Mutations in a minibinder designed against a putative 3-methyladenine DNA glycosylase

The target was a putative 3-methyladenine DNA glycosylase from Corynebacterium jeikeium.

Target sequence: MDRSAQRIDFTQPADVVAPLLLGAVLRHGGVAIELTEVEAYLGTADEASHAFNGPTPRCEVMFGPPQHLYVYASYGIHRAGNLVCSPDGEAGGVLLRAGKIIEGLDIARARRGSKPADEALARGPGNLGAALGLNLDLNGSAVDQVFSGAGDSSPTSAPFTLTPRTAIPEITRGKRIGISKNADALLRFWVPGDRSVSSPRGRQLGTPLRASS

Starting binder sequence: METVELRVPRADIDARPYRYDPDKAAVLLNAEMIVNGERVKAFGRFAIPRSELGDSITVLAKIRRL

The predicted pose of the binder on its target:
């Protein structure tokens, strides 16, 4: 059976889109990151979201057209990236928390310094943003989906491209990290066992599942 | 979350250039108001042609009871 990459519908809610992003490859400026950990934020229904209390100049991009990047300053020099979801006018977004550098390792290394191992270059949202070269000028940037093997990669002037996955990875879900409101919602998604995943203790370990037989 | 049609005075909104289309304004509504006798937070972001901004605008806004 021929299985091709499926276009991701970013007009869907963030909790529908988020698990579809695992295994997808986000590209910018010569760096490609295969996503391994993301979190969904459900906008005005989600007390943990920047958008919970409505649009502000800071977060208005979350209420805009889907399939665009929302970039914000997280602390110090770090920038975190989110893929905007839900229809234009409704807030939603998927925080990019971790991934594997599959292209442009030398570029990502130059940004991240000599100490982190390769698998740690984009482990954590601030580190991912640094590895990808995010800055606030990129807030609101379009993200075009492109598909390998078609030979006609979409004509795109977009600063970012996303290649949807062709194989479905194993996916685990759990509580989001670093929030106090709506903390019980299971809106963090990751590829268990992948060394790029930040995990609750900052290590790449998912919750073990009992083998079932 | 309840959605309500509201007529909002220009003074109660924040209108700025729309990032994705320069012929439109991004209208940010983020205000407390009285709707059906109750205090609510009303919010939304709308893309409205600049030529259609007047003394008020009519929008479909989300409301949350306070």
């Amino acid at each position: 059976m021929d299985r091709s990459a499926q276009r991701i519908d970013f007009t869907q809610p963030a909790d529908v889109v988020a698990p579809l992003l695992l295994g997808a490859v986000l590209r910018h400026g010569g760096v490609a990151i295969e996503l391994t950990e993301v979190e969904a934020y459900l906008g005005t229904a989600d007390e943990a979201s920047h958008a919970f209390n409505g649009p502000t100049p800071r977060c208005e991009v979350m209420f805009g057209p889907p399939q665009h990047l929302y970039v914000y300053a997280s602390y110090g020099i770090h920038r975190a990236g989110n893929l905007v979801c839900s229809p234009d006018g409704e807030a939603g977004g998927v925080l990019l928390r971790a991934g594997k550098i599959i292209e442009g390792l030398d570029i990502a290394r130059a940004r991240r310094g000599s100490k982190p191992a390769d698998e740690a270059l984009a482990r954590g949202p601030g580190n991912l943003g640094a590895a990808l070269g995010l800055n606030l000028d990129l807030n609101g940037s379009a993200v075009d989906q492109v598909f390998s093997g078609a030979g006609d990669s979409s004509p795109t002037s977009a600063p970012f491209t996303l290649t949807p996955r062709t194989a479905i990875p194993e996916i685990t879900r759990g509580k989001r990290i670093g929030i106090s409101k709506n903390a019980d919602a299971l809106l963090r998604f990751w590829v268990p066992g992948d060394r790029s995943v930040s995990s609750p203790r900052g290590r790449q370990l998912g919750t073990p599942l009992r083998a079932s037989s | 979350m309840e959605t309500v049609e509201l007529r909002v005075p220009r003074a109660d909104i924040d209108a700025r250039p729309y990032r994705y289309d320069p012929d439109k304004a991004a209208v940010l509504l983020n205000a407390e108001m009285i709707v059906n006798g109750e205090r609510v937070k009303a919010f939304g972001r709308f893309a409205i042609p600049r030529s259609e901004l007047g003394d008020s605008i009519t929008v479909l806004a989300k409301i949350r009871r306070l």

All structures and binding changes were computed rather than measured, and reflect how a structure prediction model rated each variant's interface.

The first candidate, with proline in place of binder Arg19, was a poorer predicted binder than the starting baseline. This loop arginine had formed a salt bridge with target Glu60, packed against target Val61 and hydrogen-bonded to the backbone of target Asn139. Proline cannot supply those polar contacts, although the model found no reliable pose in which to examine their loss.

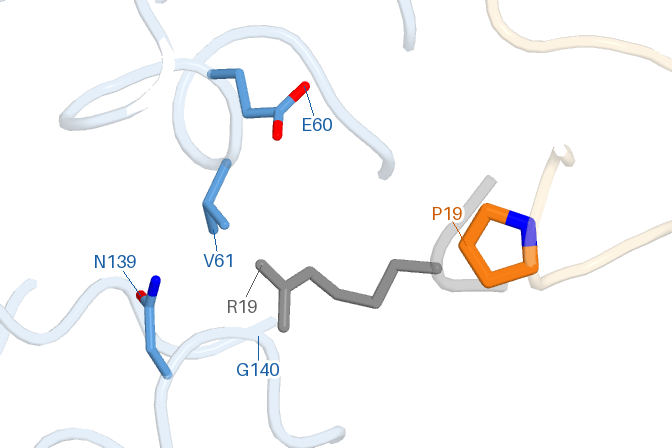
Proline (orange) in place of Arg19 (gray), with target Glu60, Val61, Asn139 and Gly140 in blue. These views use one predicted model apiece and draw its polar contacts as dashes; some don't hold up in repeat predictions, and the text doesn't count them.

Phenylalanine in place of Arg19 made the modelled interaction much weaker. The binder again could not be placed confidently, suggesting that aromatic bulk was no substitute for arginine in this loop.

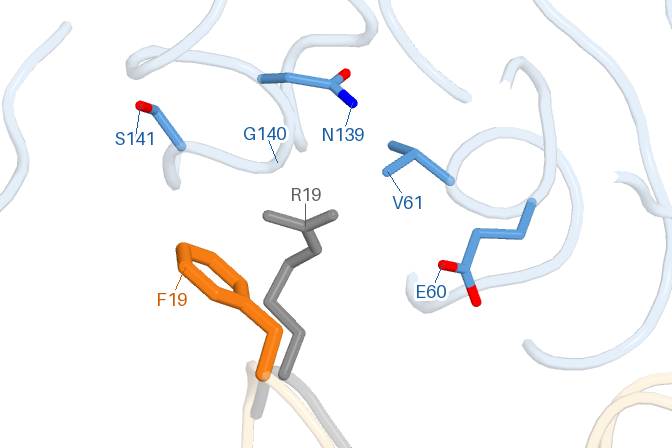
Phenylalanine in place of Arg19, near target Glu60, Val61 and Asn139.

Tyrosine in place of Arg45 gave a better predicted binder, which became the baseline. On the fourth strand, arginine had contacted target Pro55 and Phe63 and formed a salt bridge with target Asp88. Tyrosine lay against target Glu60, Phe63 and Gly64 and hydrogen-bonded to Glu60, which lost its contacts with binder Arg19 and Leu28. A ring bearing a hydroxyl apparently suited this patch well enough to outweigh the lost salt bridges.

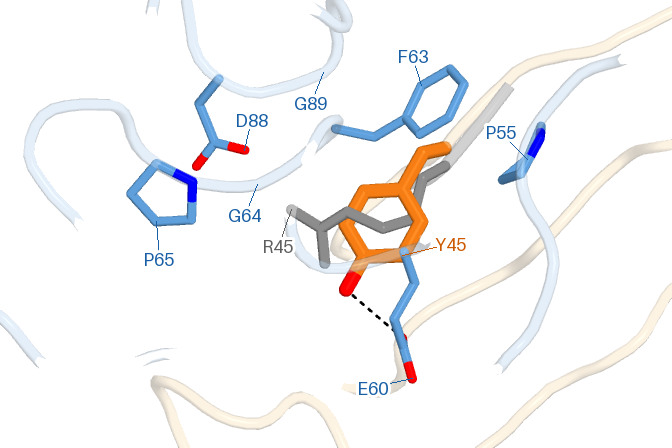
Tyrosine in place of Arg45, with target Pro55, Glu60, Phe63, Gly64 and Asp88.

A candidate combining proline in place of Arg19, arginine in place of Lys24, leucine in place of Phe43 and arginine in place of Tyr45 was much less likely to bind, by the model. It gave up the new tyrosine and the ring that had covered target Thr44 and Gly54. No dependable pose emerged, and the individual effects could not be separated.

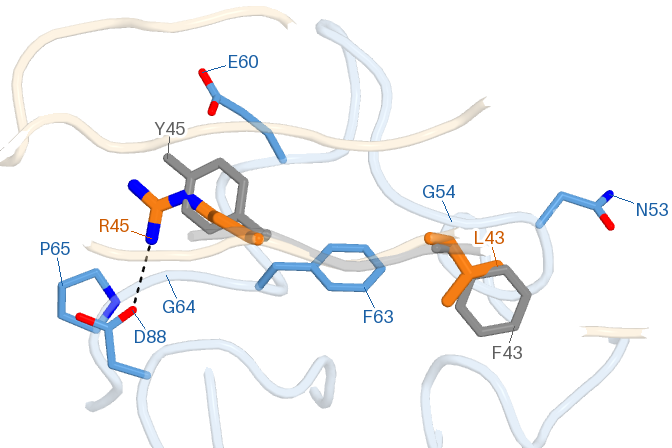
Arginine in place of Tyr45 and leucine in place of Phe43, near target Gly54, Glu60 and Phe63.

With aspartate in place of Tyr20, the modelled interaction got weaker. The loop tyrosine had rested on target Pro65 and His68, whereas aspartate only grazed His68. A short, charged side chain probably could not cover this surface as a ring did.

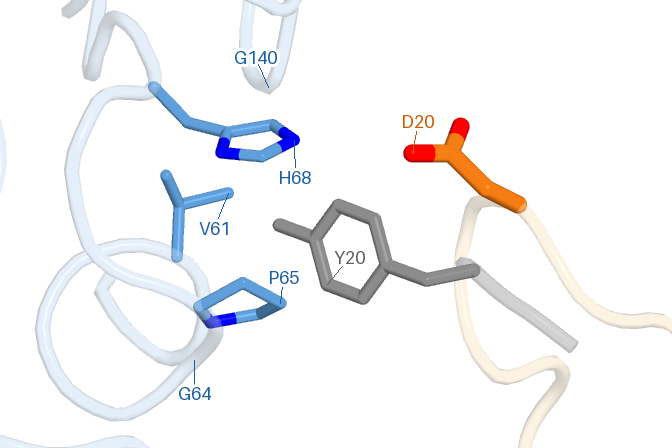
Aspartate in place of Tyr20, beside target Val61, Pro65 and His68.

Phenylalanine in place of Asn30 produced a much poorer predicted binder. From the third strand, asparagine had packed against target Gly54 and hydrogen-bonded to the backbone of target Asn53 and Pro55. The ring met only Asn53, and binder Tyr45 lost its hydrogen bond, suggesting that bulk against this target loop disturbed the wider fit.

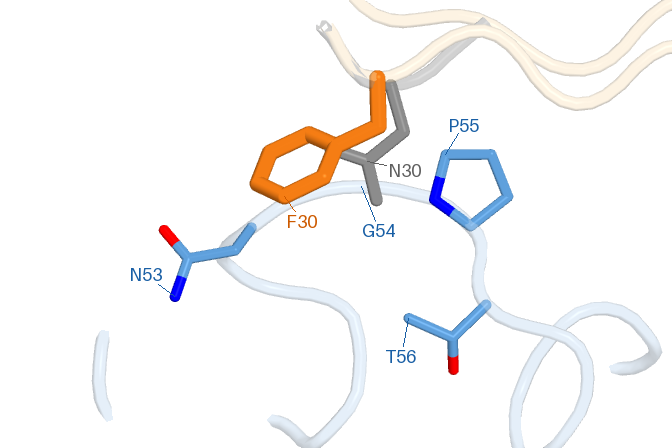
Phenylalanine in place of Asn30, with target Asn53 through Thr56.

Together, serine in place of Ala11, aspartate in place of Tyr20, tryptophan in place of Leu28 and proline in place of Tyr45 greatly weakened the modelled interaction. The pose was uncertain. Besides repeating the unfavorable aspartate, this candidate enlarged a side chain that had fitted against target Pro55, Thr56 and Pro57, and put proline, which often disrupts strands, at a contact position. Any of these could have contributed.

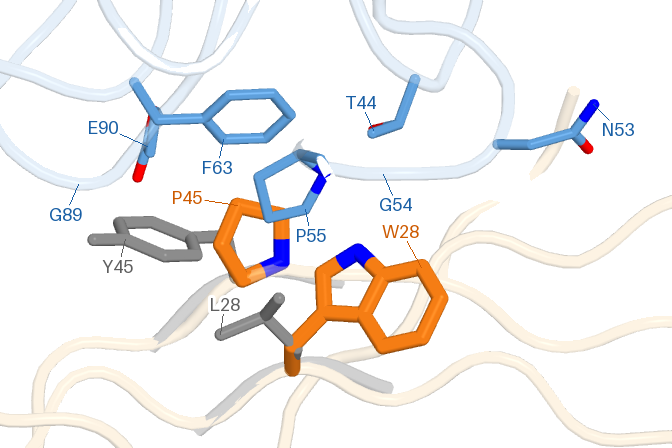
Proline in place of Tyr45 and tryptophan in place of Leu28, with the old binder superposed on the new pose near target Gly54, Pro55 and Phe63.

Alanine in place of Tyr45 left the design far less likely to bind, by the model. Alanine still touched target Phe63 but lost the contacts with target Glu60 and Gly64, consistent with a need for tyrosine's reach and hydroxyl.

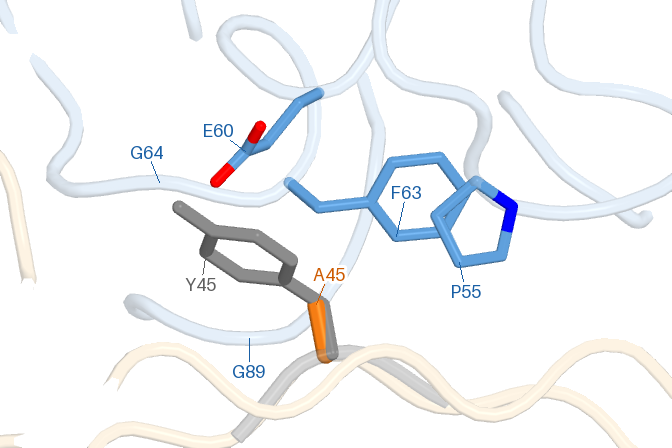
Alanine in place of Tyr45, near target Glu60, Phe63 and Gly64.

Leucine in place of Ile48 made a slightly better predicted binder and was carried forward. Neither residue at this fourth-strand position made steady contact with the target, so the contacts did not explain the gain.

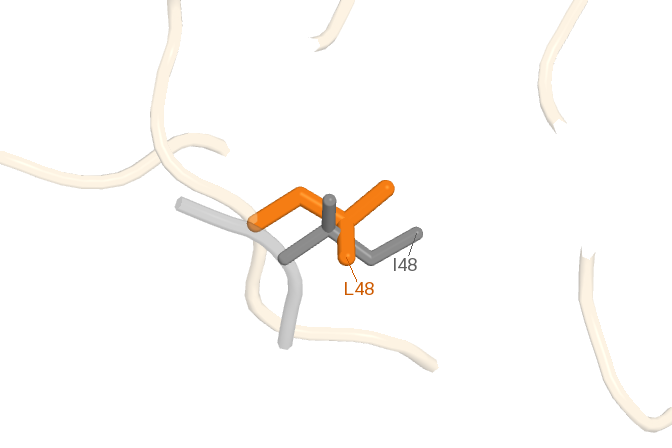
Leucine in place of Ile48, with no target residue close enough to draw.

With leucine in place of Ile13, serine in place of Asp14, phenylalanine in place of Tyr20 and proline in place of Leu60, the modelled interaction became weaker. Phenylalanine kept the packing against target Pro65 and His68 and added target Gly140, while serine lost a marginal contact with target Pro57. Binder positions 13 and 60 had no steady target contacts, and no single cause was evident.

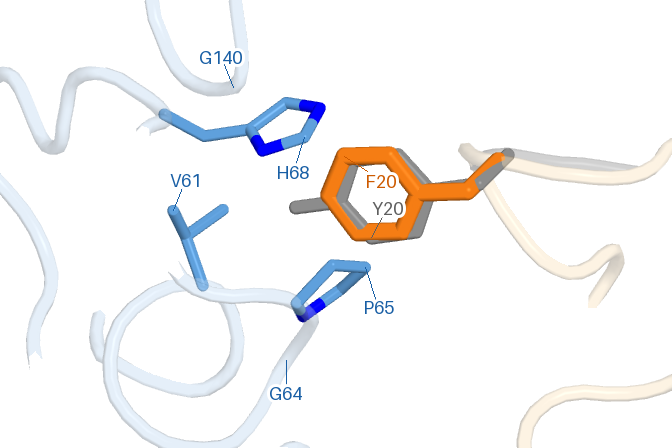
Phenylalanine in place of Tyr20, with target Pro65, His68 and Gly140.

The candidate with asparagine in place of Lys62 was a poorer predicted binder. This fifth-strand lysine had only brushed target Glu90, and asparagine made no lasting contact. The cost may have been indirect, since binder Tyr45 lost its hydrogen bond to target Glu60 and binder Asn30 no longer packed against target Gly54.

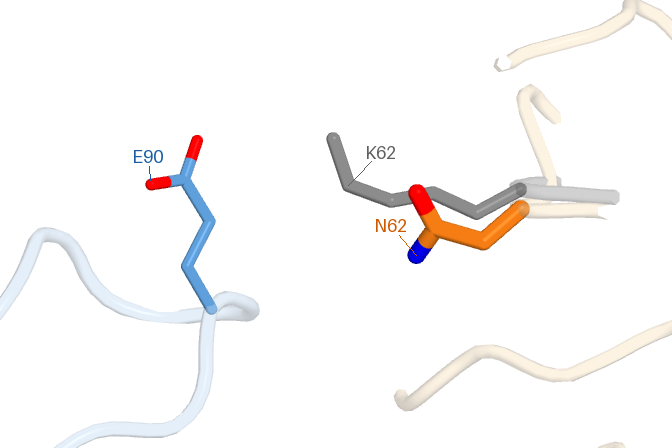
Asparagine in place of Lys62, near target Glu90.

Proline in place of Arg19, phenylalanine in place of Tyr20, serine in place of Ala31 and proline in place of Leu60 together strengthened the modelled interaction, and all four entered the baseline. Binder Pro19 packed against target Glu60, while binder Phe20 covered target Val61, Pro65, His68 and Gly140. The other two positions made no steady target contact. Pro19 had been unfavorable alone in the starting design, so its effect may have depended on its neighbors, but no single mutation could be credited.

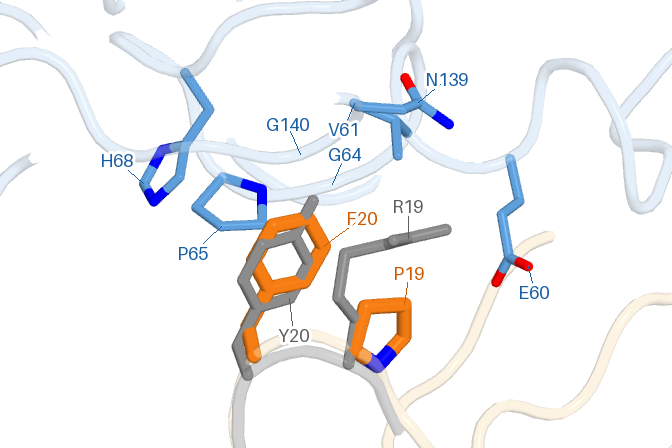
Phenylalanine in place of Tyr20 and proline in place of Arg19, with target Glu60, Val61, Pro65, His68 and Gly140.

Leucine in place of Ile13, now on its own, made the design less likely to bind, by the model. Neither loop residue engaged the target, leaving the reason unclear. This mutation may also have held back the earlier combination that contained it.

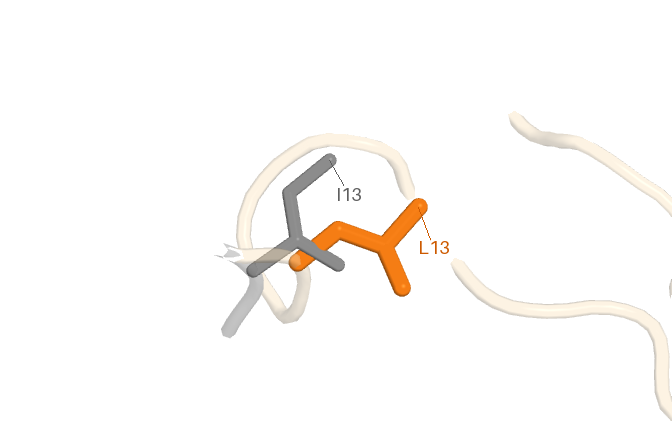
Leucine in place of Ile13, with no target residue within drawing distance.

Lysine in place of Phe20 yielded a far poorer predicted binder. The ring's broad packing gave way to glancing contacts with target His68 and Ala142, and binder Pro19 and Leu28 also lost packing. As with aspartate, a charged side chain seemed ill suited to this largely nonpolar patch.

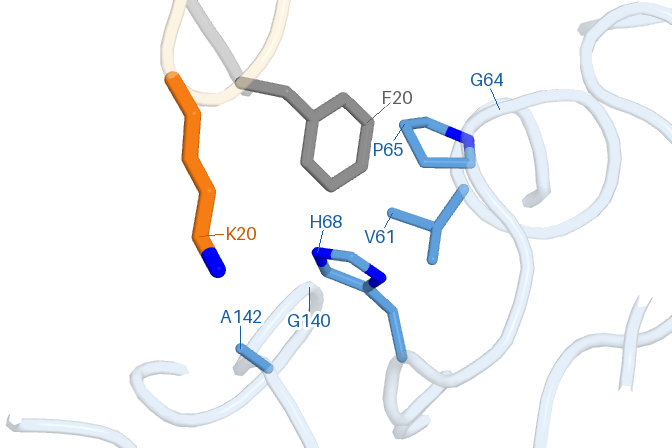
Lysine in place of Phe20, beside target Val61, Pro65, His68 and Ala142.

With glycine in place of Lys62, the modelled interaction was essentially unchanged, and the baseline was kept. The faint contact with target Glu90 disappeared, while binder Lys41 gained packing against target Asn53. Loss of the lysine alone was therefore unlikely to explain the earlier asparagine result.

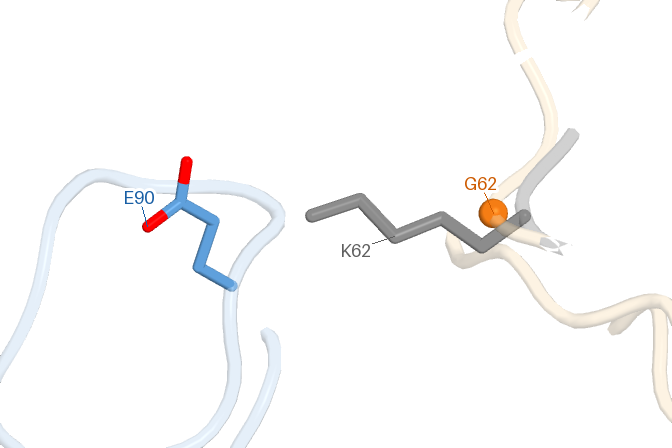
Glycine in place of Lys62, near target Glu90.

Isoleucine in place of Gly44 made binding much less likely, by the model. Both residues at this fourth-strand position only skimmed target Pro55, but binder Leu28 lost its packing against target Pro55 and Pro57, and binder Pro19 against target Glu60. Binder Phe43 gained contacts, suggesting that the branched side chain shifted how the sheet sat on the target.

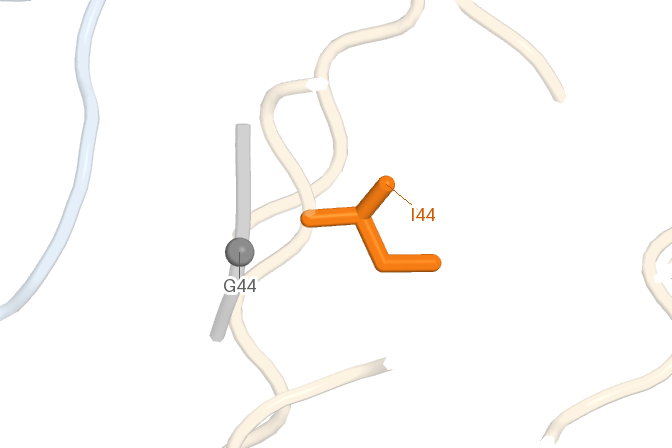
Isoleucine in place of Gly44, with no target residue drawn.

The modelled interaction got much weaker with glutamine in place of Tyr45. No trustworthy pose remained. Glutamine can donate a hydrogen bond, but presumably could not replace the ring's packing across target Pro55, Glu60, Phe63 and Gly64.

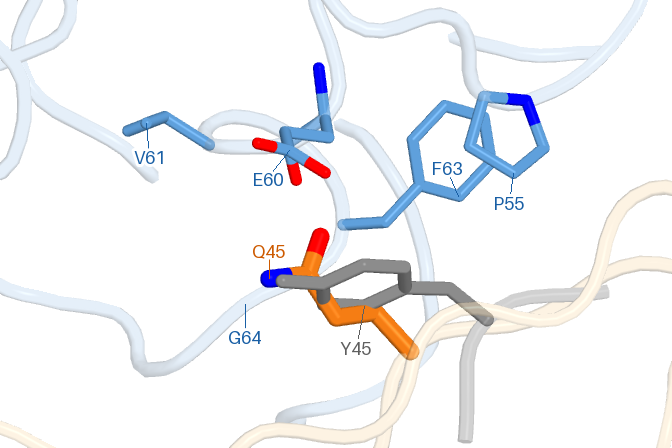
Glutamine in place of Tyr45, with target Pro55, Glu60, Phe63 and Gly64.

Isoleucine in place of Asn30 gave a comparable predicted binder and was not adopted. It traded the hydrogen bond to the target backbone for packing along target Gly54, Pro55 and Thr56. Binder Lys41 gained a hydrogen bond to target Asn53, while binder Arg16 lost a salt bridge with target Glu60. Given the phenylalanine result, size appeared to matter more than polarity here.

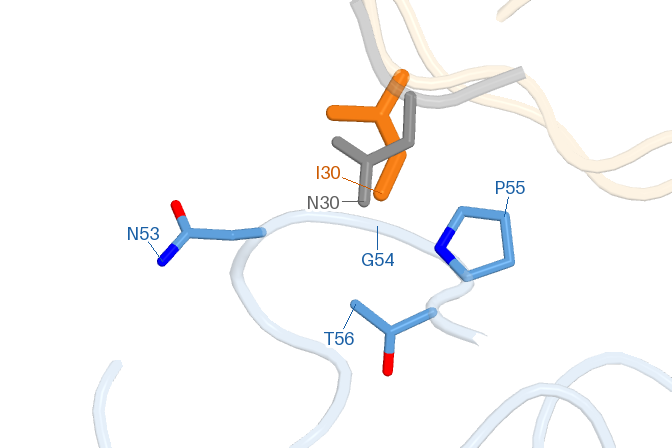
Isoleucine in place of Asn30, beside target Asn53 through Thr56.

A candidate carrying aspartate in place of Phe20, valine in place of Ala25, arginine in place of Asn30 and valine in place of Ala47 was a much poorer predicted binder. It could not be positioned reliably. Neither strand alanine had steadily contacted the target, so charge at binder position 20 and bulk at 30 were plausible causes, though neither was isolated here.

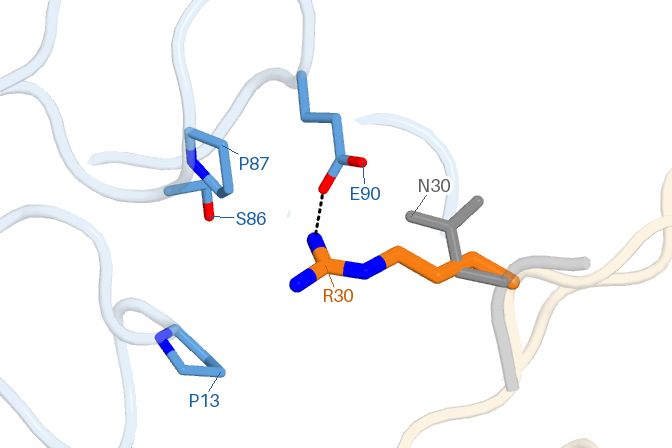
Arginine in place of Asn30, with the old binder superposed on the new pose near target Pro13, Ser86, Pro87 and Glu90.

The best design overall differed from the start by Pro19, Phe20, Ser31, Tyr45, Leu48 and Pro60. It was a far better predicted binder than the starting design, and its interface was modelled with moderate confidence.

Final binder sequence: METVELRVPRADIDARPYPFDPDKAAVLLNSEMIVNGERVKAFGYFALPRSELGDSITVPAKIRRL

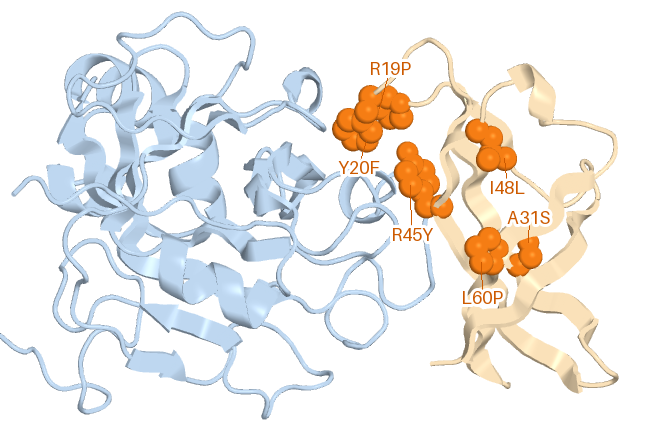
The final complex, with the target in pale blue, the binder in pale orange and the mutated side chains as orange spheres.

The predictions favored two aromatic anchors on the binder: tyrosine at 45, packed across target Pro55, Glu60, Phe63 and Gly64 and hydrogen-bonded to Glu60, and a ring at 20 over target Pro65 and His68. Along the target loop from Gly54 to Pro57, they favored a compact side chain at binder position 30, either asparagine or isoleucine, alongside binder Leu28 and Phe43, neither of which was mutated alone. Binder Met1, Arg16 and Arg64 added contacts but were never varied, and binder Pro19 was accepted only in combination. The predictions disfavored charge at binder position 20, a large ring at 19 or 30, isoleucine in place of Gly44, and every tested alternative to Tyr45.